Scientist: The target is an HTH cro/C1-type domain-containing protein from Fusobacteriales, possibly just one domain of it, and the binder is a 91-residue minibinder.

Target sequence: MVNKNLLKSKLALNGYTQKALAEKIEMPVPTLTQKINNLLPFKTTEIGKIQNELKLSNDDVVEIFIKGV

Starting binder: SEEEEEEEELEDELERAFQELKQKIQEVGEKVPPEEYQIVIKKLKEVLTIIQAALQAAEKGKNAKKELKKAVRLVKELKFFLDKILKRFAN

Modelled complex:
């Protein structure tokens, strides 16, 4: 499961709302909400785009999307 | 074109291999001692760099075939490494 709290903290650090992130990565807002709430999985392409937008380290990617909670 | 079709097939293969790797990482995290798990995580971070490079090349429409093939190979090799680790600690 995605670590929702850590992802939200990275959003806040970068000044993003979930809506703003969704627009940047060209994902419908409802789809992003479902994925953050673990109703749909993130694809590798989506993780990559989020990593670029939020300037996530590979440590961050592992903790948020791979290990999760 | 034939090149674009091959790249799309490699991207699909990378996605499938990555999802299998992710599931295996979670299984390793449950069963393997912390010291061995840290080795696995270090290898995963190295592979993530290669995955990111391949996906960026594909997104930009450049010839990404070489990078995608490398990413798929490394993901599958890491998954095989994890299979061996899991057998070692299964008992």

Where do they meet?

Colleague: The binder's first two helices lie against a mostly helical surface of the target, spanning roughly Pro41 to Lys67. All structures and binding effects here are computed, not measured.

Scientist: The first mutant changes binder glutamine 26 to methionine and glutamine 52 to threonine. Gln26 hydrogen-bonds to the backbone of target Ile66, and Gln52 to target Asn52 and the backbone of Gly48. Could this tighten the hold?

Colleague: No, the predicted hold is looser, so the starting design remains our baseline. Met26 rests against target Met1, and Thr52 bonds to target Gln51 instead. Losing the original hydrogen bonds may be the cost, though either mutation could be responsible.

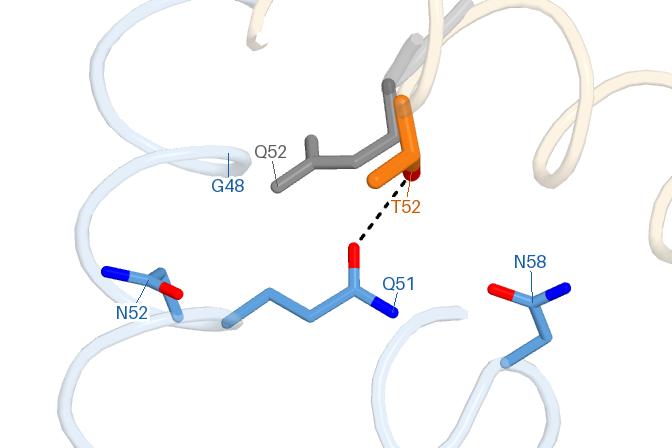
Glutamine 52 to threonine, with the old side chain gray, the new one orange, and target Gly48, Gln51, Asn52 and Asn58 blue. Throughout, dashed lines are the polar contacts of just the one model drawn; the text goes by what most predictions agree on, which may be fewer bonds.

Scientist: Take glutamate 15 to glycine with leucine 55 to arginine. Glu15 lies against target Lys43 and hydrogen-bonds to Thr44, while Leu55 touches target Thr44 and Thr45. Is binding up, down or flat?

Colleague: Far down, by prediction, and the binder has no reliable placement. Glycine removes a hydrogen-bonding side chain and tends to loosen helices, while arginine puts charge into a nonpolar contact. Either might be to blame.

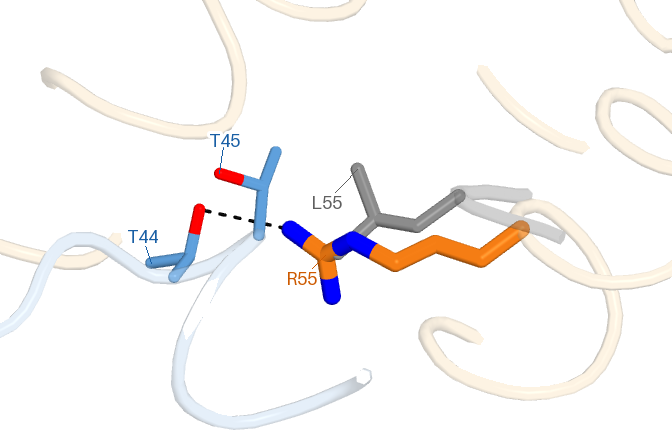
Leucine 55 to arginine, with target Thr44 and Thr45.

Scientist: Binder Leu44 sits against target Val62 and Ile66. With leucine 44 to methionine, which binds more tightly, mutant or baseline?

Colleague: The mutant is predicted to, and it becomes the baseline. Met44 keeps Ile66 but not Val62, and binder Phe18 now also reaches target Ile47. A flexible, unbranched side chain may let the hydrophobic cluster settle more snugly.

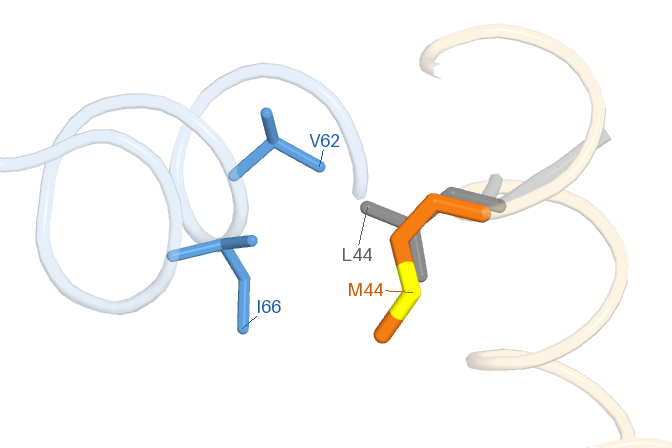
Leucine 44 to methionine, with target Val62 and Ile66.

Scientist: Consider lysine 22 to arginine with tyrosine 37 to phenylalanine. Lys22 leans on target Ile66, and Tyr37 on target Lys67. Will this mutant bind worse?

Colleague: No, about equally in the prediction, so the baseline stays. Both new residues keep the same partners. That suggests the contacts rely on a long side chain and an aromatic ring, with little need for the tyrosine hydroxyl.

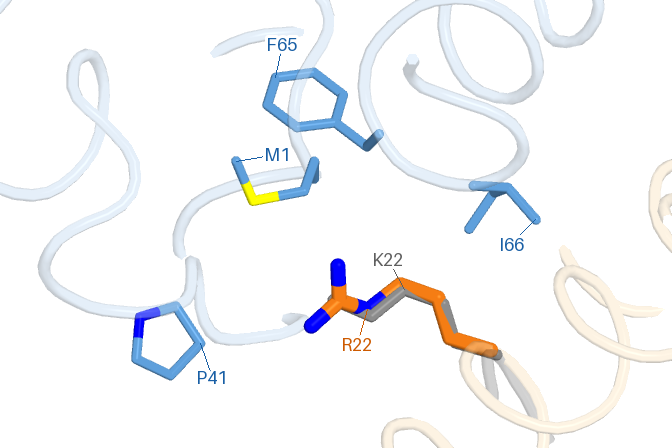
Lysine 22 to arginine, with target Met1, Pro41, Phe65 and Ile66.

Scientist: Binder Ile41 contacts target Val62 and Lys67. Does isoleucine 41 to valine damage binding?

Colleague: It does; predicted binding suffers. Val41 only grazes those residues. It is still hydrophobic, but being one carbon smaller, it probably leaves the space underfilled.

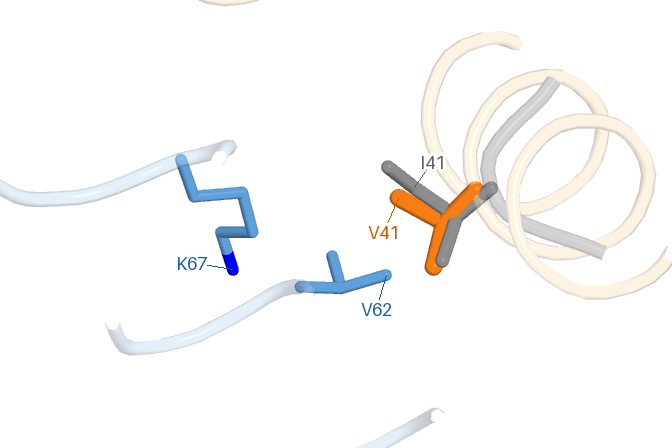
Isoleucine 41 to valine, with target Val62 and Lys67.

Scientist: What about glutamine 26 to phenylalanine with threonine 49 to glutamine? Gln26 bonds to the target's Ile66 backbone, and Thr49 to target Asn58. Is it fair to say this outperforms the baseline?

Colleague: No, it is predicted to underperform by a wide margin. Phe26 finds no lasting partner, and Gln49 hardly meets Asn58. The ring cannot replace the hydrogen bond, and glutamine may be too long for threonine's role, but their effects can't be separated.

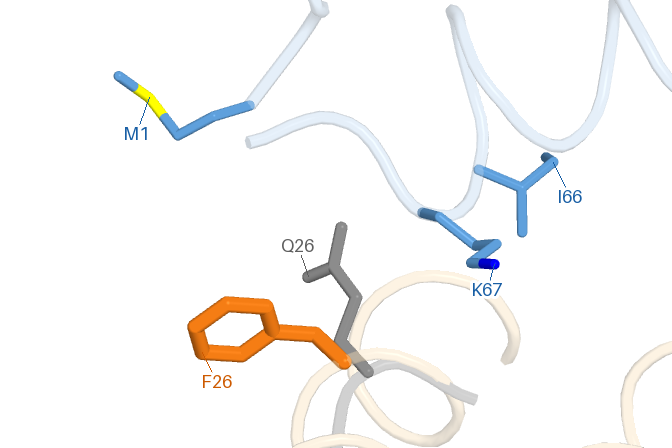
Glutamine 26 to phenylalanine, with target Met1, Ile66 and Lys67.

Scientist: Return to binder Ile41, against target Val62 and Lys67. Could isoleucine 41 to aspartate give a tighter hold?

Colleague: No, the modelled hold is much looser. Asp41 forms a salt bridge with Lys67 but gives up the packing on Val62. The ion pair apparently cannot repay the lost packing and the cost of placing charge beside a hydrophobic patch.

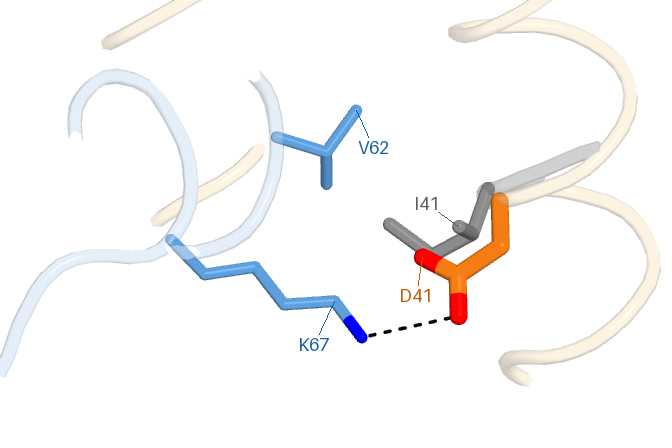
Isoleucine 41 to aspartate, with target Val62 and Lys67.

Scientist: Binder Phe18 nestles among target Thr44, Ile47 and Ile66. For phenylalanine 18 to glycine, is binding up, down or flat?

Colleague: Sharply down, as computed. Gly18 only brushes Thr44. Binder Glu15 and Gln52 pick up target backbone bonds, but Gln19 loses its bond to target Phe42, and Met44 leaves target Ile66. The ring seems to hold neighbouring contacts in place as well as making its own.

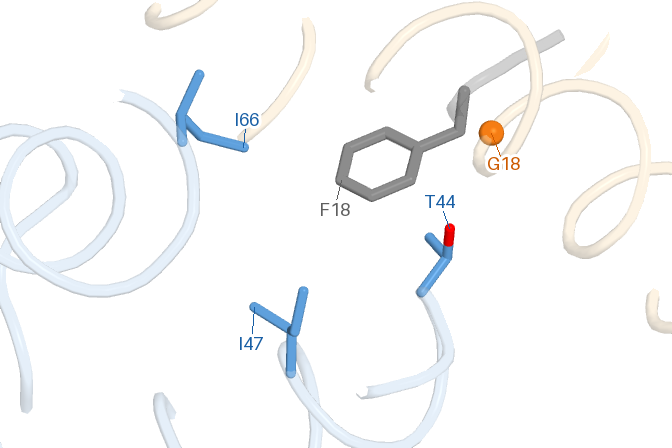
Phenylalanine 18 to glycine, with target Thr44, Ile47 and Ile66.

Scientist: Now take phenylalanine 18 to isoleucine with lysine 22 to arginine. Both original residues touch target Ile66, and Phe18 also meets Thr44 and Ile47. Which binds more tightly, mutant or baseline?

Colleague: The baseline, by a long way in the prediction, and the mutant has no dependable binding position. Arg22 was tolerated in another pairing, so suspicion falls on Ile18, which may lack the ring's reach and shape.

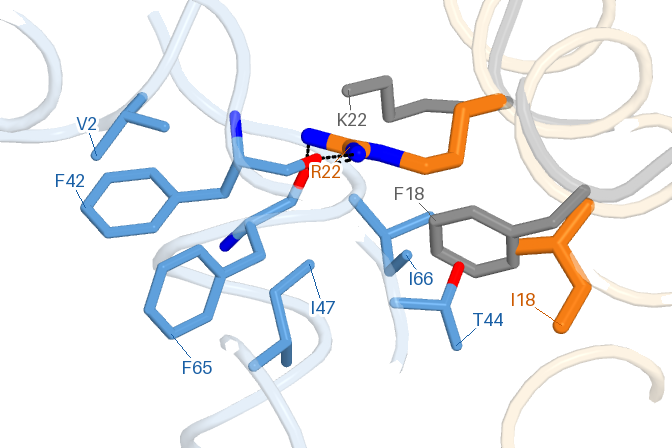
Phenylalanine 18 to isoleucine and lysine 22 to arginine, with target Val2, Phe42, Thr44, Ile47, Phe65 and Ile66.

Scientist: Binder Leu48 rests on target Val61, and Thr49 hydrogen-bonds to target Asn58. Will leucine 48 to isoleucine with threonine 49 to alanine bind worse?

Colleague: Yes, worse is the prediction. Ile48 touches target Asn58, Val61 and Ile66, and binder Ile51 gains target Thr44, but Ala49 cannot make the hydrogen bond. That loss may outweigh the added packing, or isoleucine's branching may suit the helix less well.

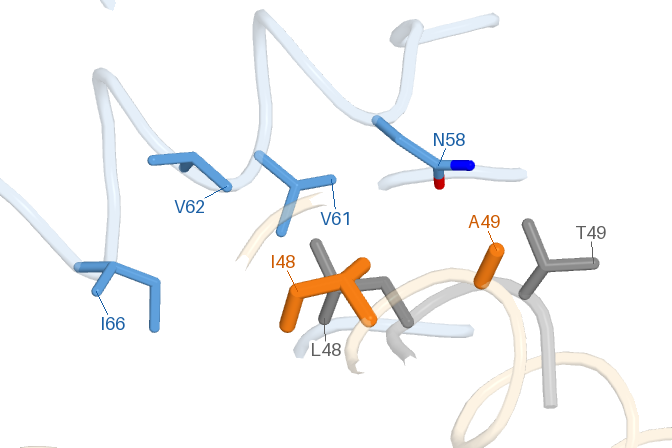
Leucine 48 to isoleucine and threonine 49 to alanine, with target Asn58, Val61, Val62 and Ile66.

Scientist: Binder Tyr37 lies along target Lys67. Does tyrosine 37 to glycine harm binding?

Colleague: It does; computed binding weakens. Gly37 has no persistent contact with the target. Since phenylalanine preserved this contact, the likely loss is the ring against the lysine's carbon chain, perhaps along with some helix stability.

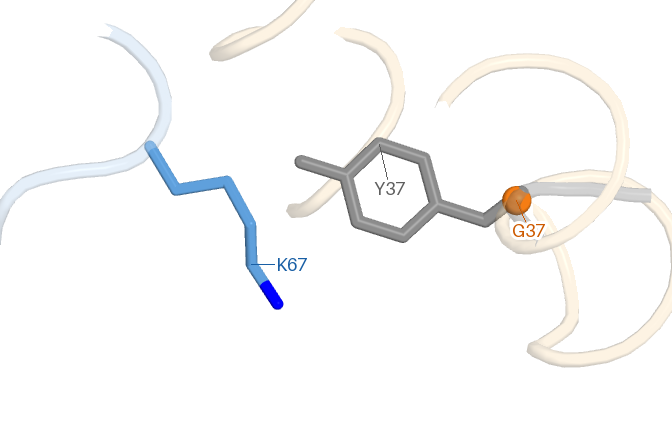
Tyrosine 37 to glycine, with target Lys67.

Scientist: Consider glutamate 15 to proline with isoleucine 41 to lysine. Glu15 engages target Lys43 and Thr44, and Ile41 touches target Val62 and Lys67. Would you say this beats the baseline?

Colleague: No, it is predicted to fall far short, with no trustworthy arrangement on the target. Proline can disrupt the first helix, and Lys41 would bring positive charge near target Lys67 in place of hydrophobic packing. Both are plausible causes.

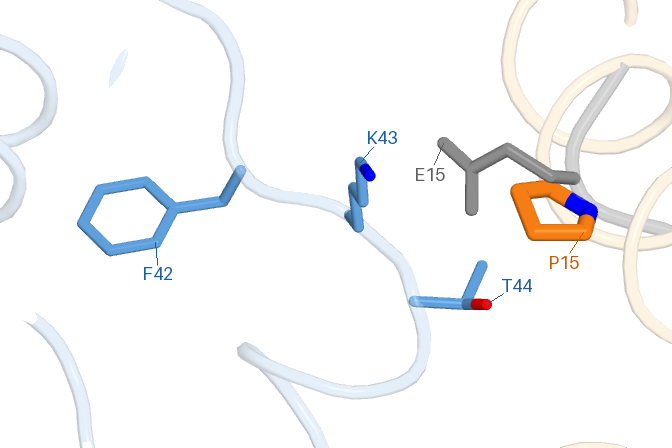
Glutamate 15 to proline, with the mutant laid onto the earlier design's pose beside target Phe42, Lys43 and Thr44.

Scientist: In the baseline, binder Ile51 just skims target Thr44, and Gln52 bonds to target Asn52. Could isoleucine 51 to glutamine with glutamine 52 to asparagine tighten the hold?

Colleague: Yes, the predicted hold is tighter, and both mutations join the baseline. Binder Gln51 packs against and hydrogen-bonds to target Thr44, while binder Asn52 bonds to the target's Gln51 and Asn52. Binder Leu55 shifts from target Thr44 and Thr45 to Gly48 and Lys49. The amides seem to match this polar stretch, though neither can be credited alone.

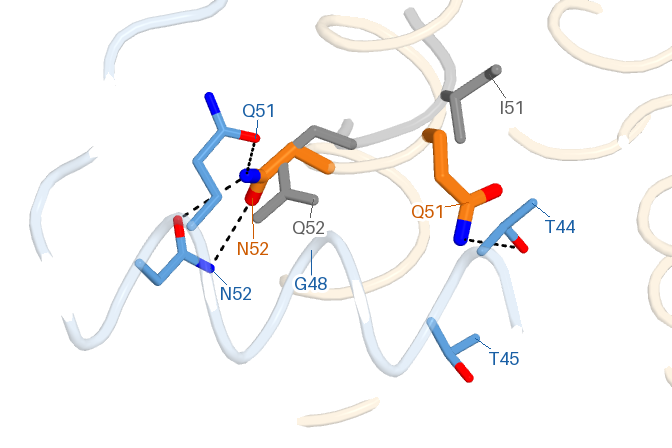
Isoleucine 51 to glutamine and glutamine 52 to asparagine, with target Thr44, Thr45, Gly48, Gln51 and Asn52.

Scientist: Take isoleucine 41 to valine with leucine 48 to proline. Ile41 meets target Val62 and Lys67, and Leu48 now meets target Asn58 and Val61. Up, down or flat?

Colleague: Well down, in the model. Val41 makes only glancing contact. Pro48 keeps leucine's partners and adds Val62, yet binder Phe18 loses target Ile47 and Ile66, and Gln19 loses its backbone bond. Valine was already unfavorable alone, and a mid-helix proline probably distorts the wider fit.

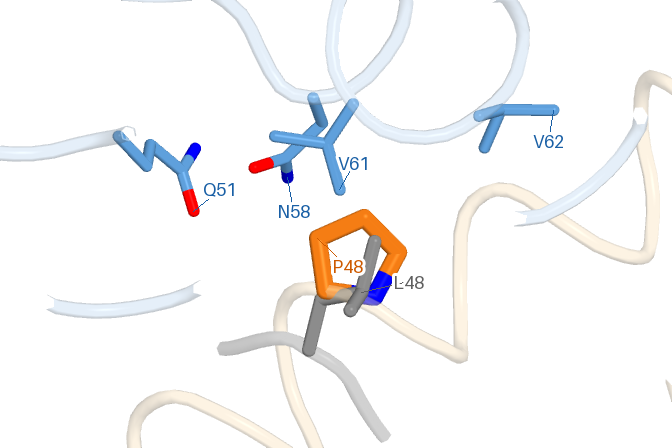
Leucine 48 to proline, with target Gln51, Asn58, Val61 and Val62.

Scientist: Binder Glu15 touches target Lys43 and bonds to Thr44's side chain and backbone. Gln26 now bonds to the backbones of target Met1 and Ile66. With glutamate 15 to aspartate and glutamine 26 to arginine, which binds more tightly, mutant or baseline?

Colleague: The prediction favors the mutant, which becomes the baseline. Asp15 keeps Lys43 and the Thr44 backbone bond, but drops the side-chain bond. Arg26 bonds to the backbones of target Phe65, Ile66 and Lys67. Arginine's hydrogen-bond donors suit the carbonyls exposed at a helix end, which may explain the gain, although it isn't isolated from Asp15.

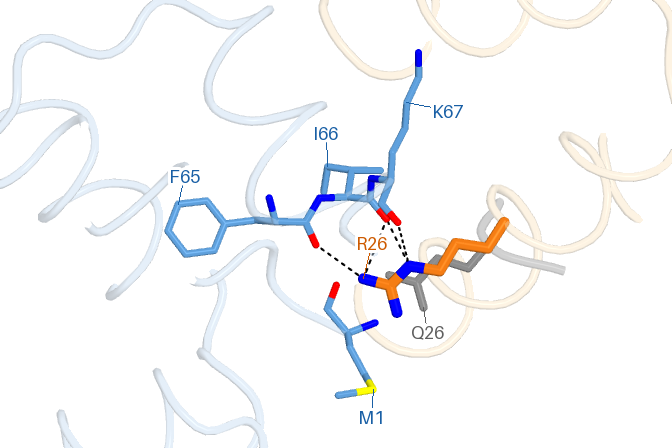
Glutamine 26 to arginine, with target Met1, Phe65, Ile66 and Lys67.

Scientist: Binder Glu46 has no regular contact with the target. Will glutamate 46 to lysine bind worse?

Colleague: No, predicted binding is about equal, so the baseline stands. Lys46 also stays clear of the target, which probably explains why reversing the charge matters so little.

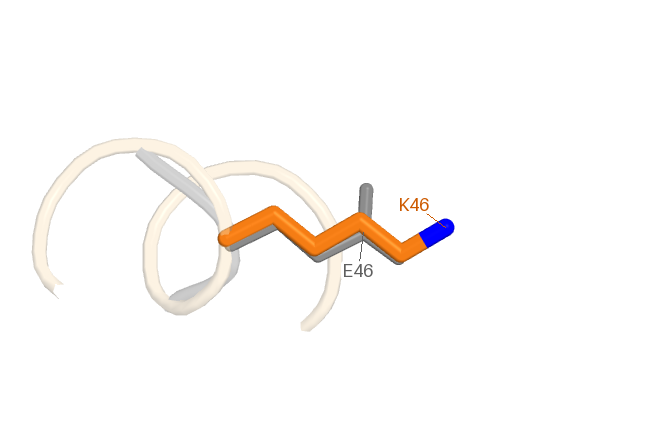
Glutamate 46 to lysine, with no target residue close enough to be drawn.

Scientist: Which design is best overall?

Colleague: The one carrying glutamate 15 to aspartate, glutamine 26 to arginine, leucine 44 to methionine, isoleucine 51 to glutamine and glutamine 52 to asparagine. It is predicted to bind far better than the start, with a confidently modelled interface.

Final binder: SEEEEEEEELEDELDRAFQELKQKIREVGEKVPPEEYQIVIKKMKEVLTIQNAALQAAEKGKNAKKELKKAVRLVKELKFFLDKILKRFAN

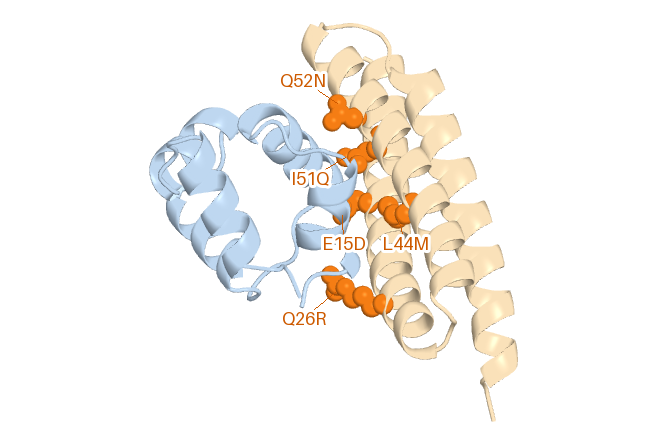
The whole final complex, with the target pale blue, the binder pale orange and the side chains that differ from the start as orange spheres.

Scientist: So what does this target want from a binder?

Colleague: The predictions favor well-fitted hydrophobic side chains over the target's Ile47, Val61, Val62 and Ile66. On the binder, that means phenylalanine at 18, isoleucine at 41, methionine at 44 and probably leucine at 48, with an aromatic ring at 37 against target Lys67.

Around that patch, they favor hydrogen-bonding partners, on evidence from paired mutations: aspartate at binder position 15 near target Lys43 and Thr44, arginine at 26 for the target's helix end, threonine at 49 for target Asn58, and amides at 51 and 52. The final model also retains binder Gln19's backbone bond to target Phe42 and binder Lys45's salt bridge with target Asp59, though neither binder residue was varied.

They argue against shrinking positions 18, 37 or 41, putting charge at 41, swapping the hydrogen-bond donor at 26 for a nonpolar group, or placing glycine or proline at the helical contact positions.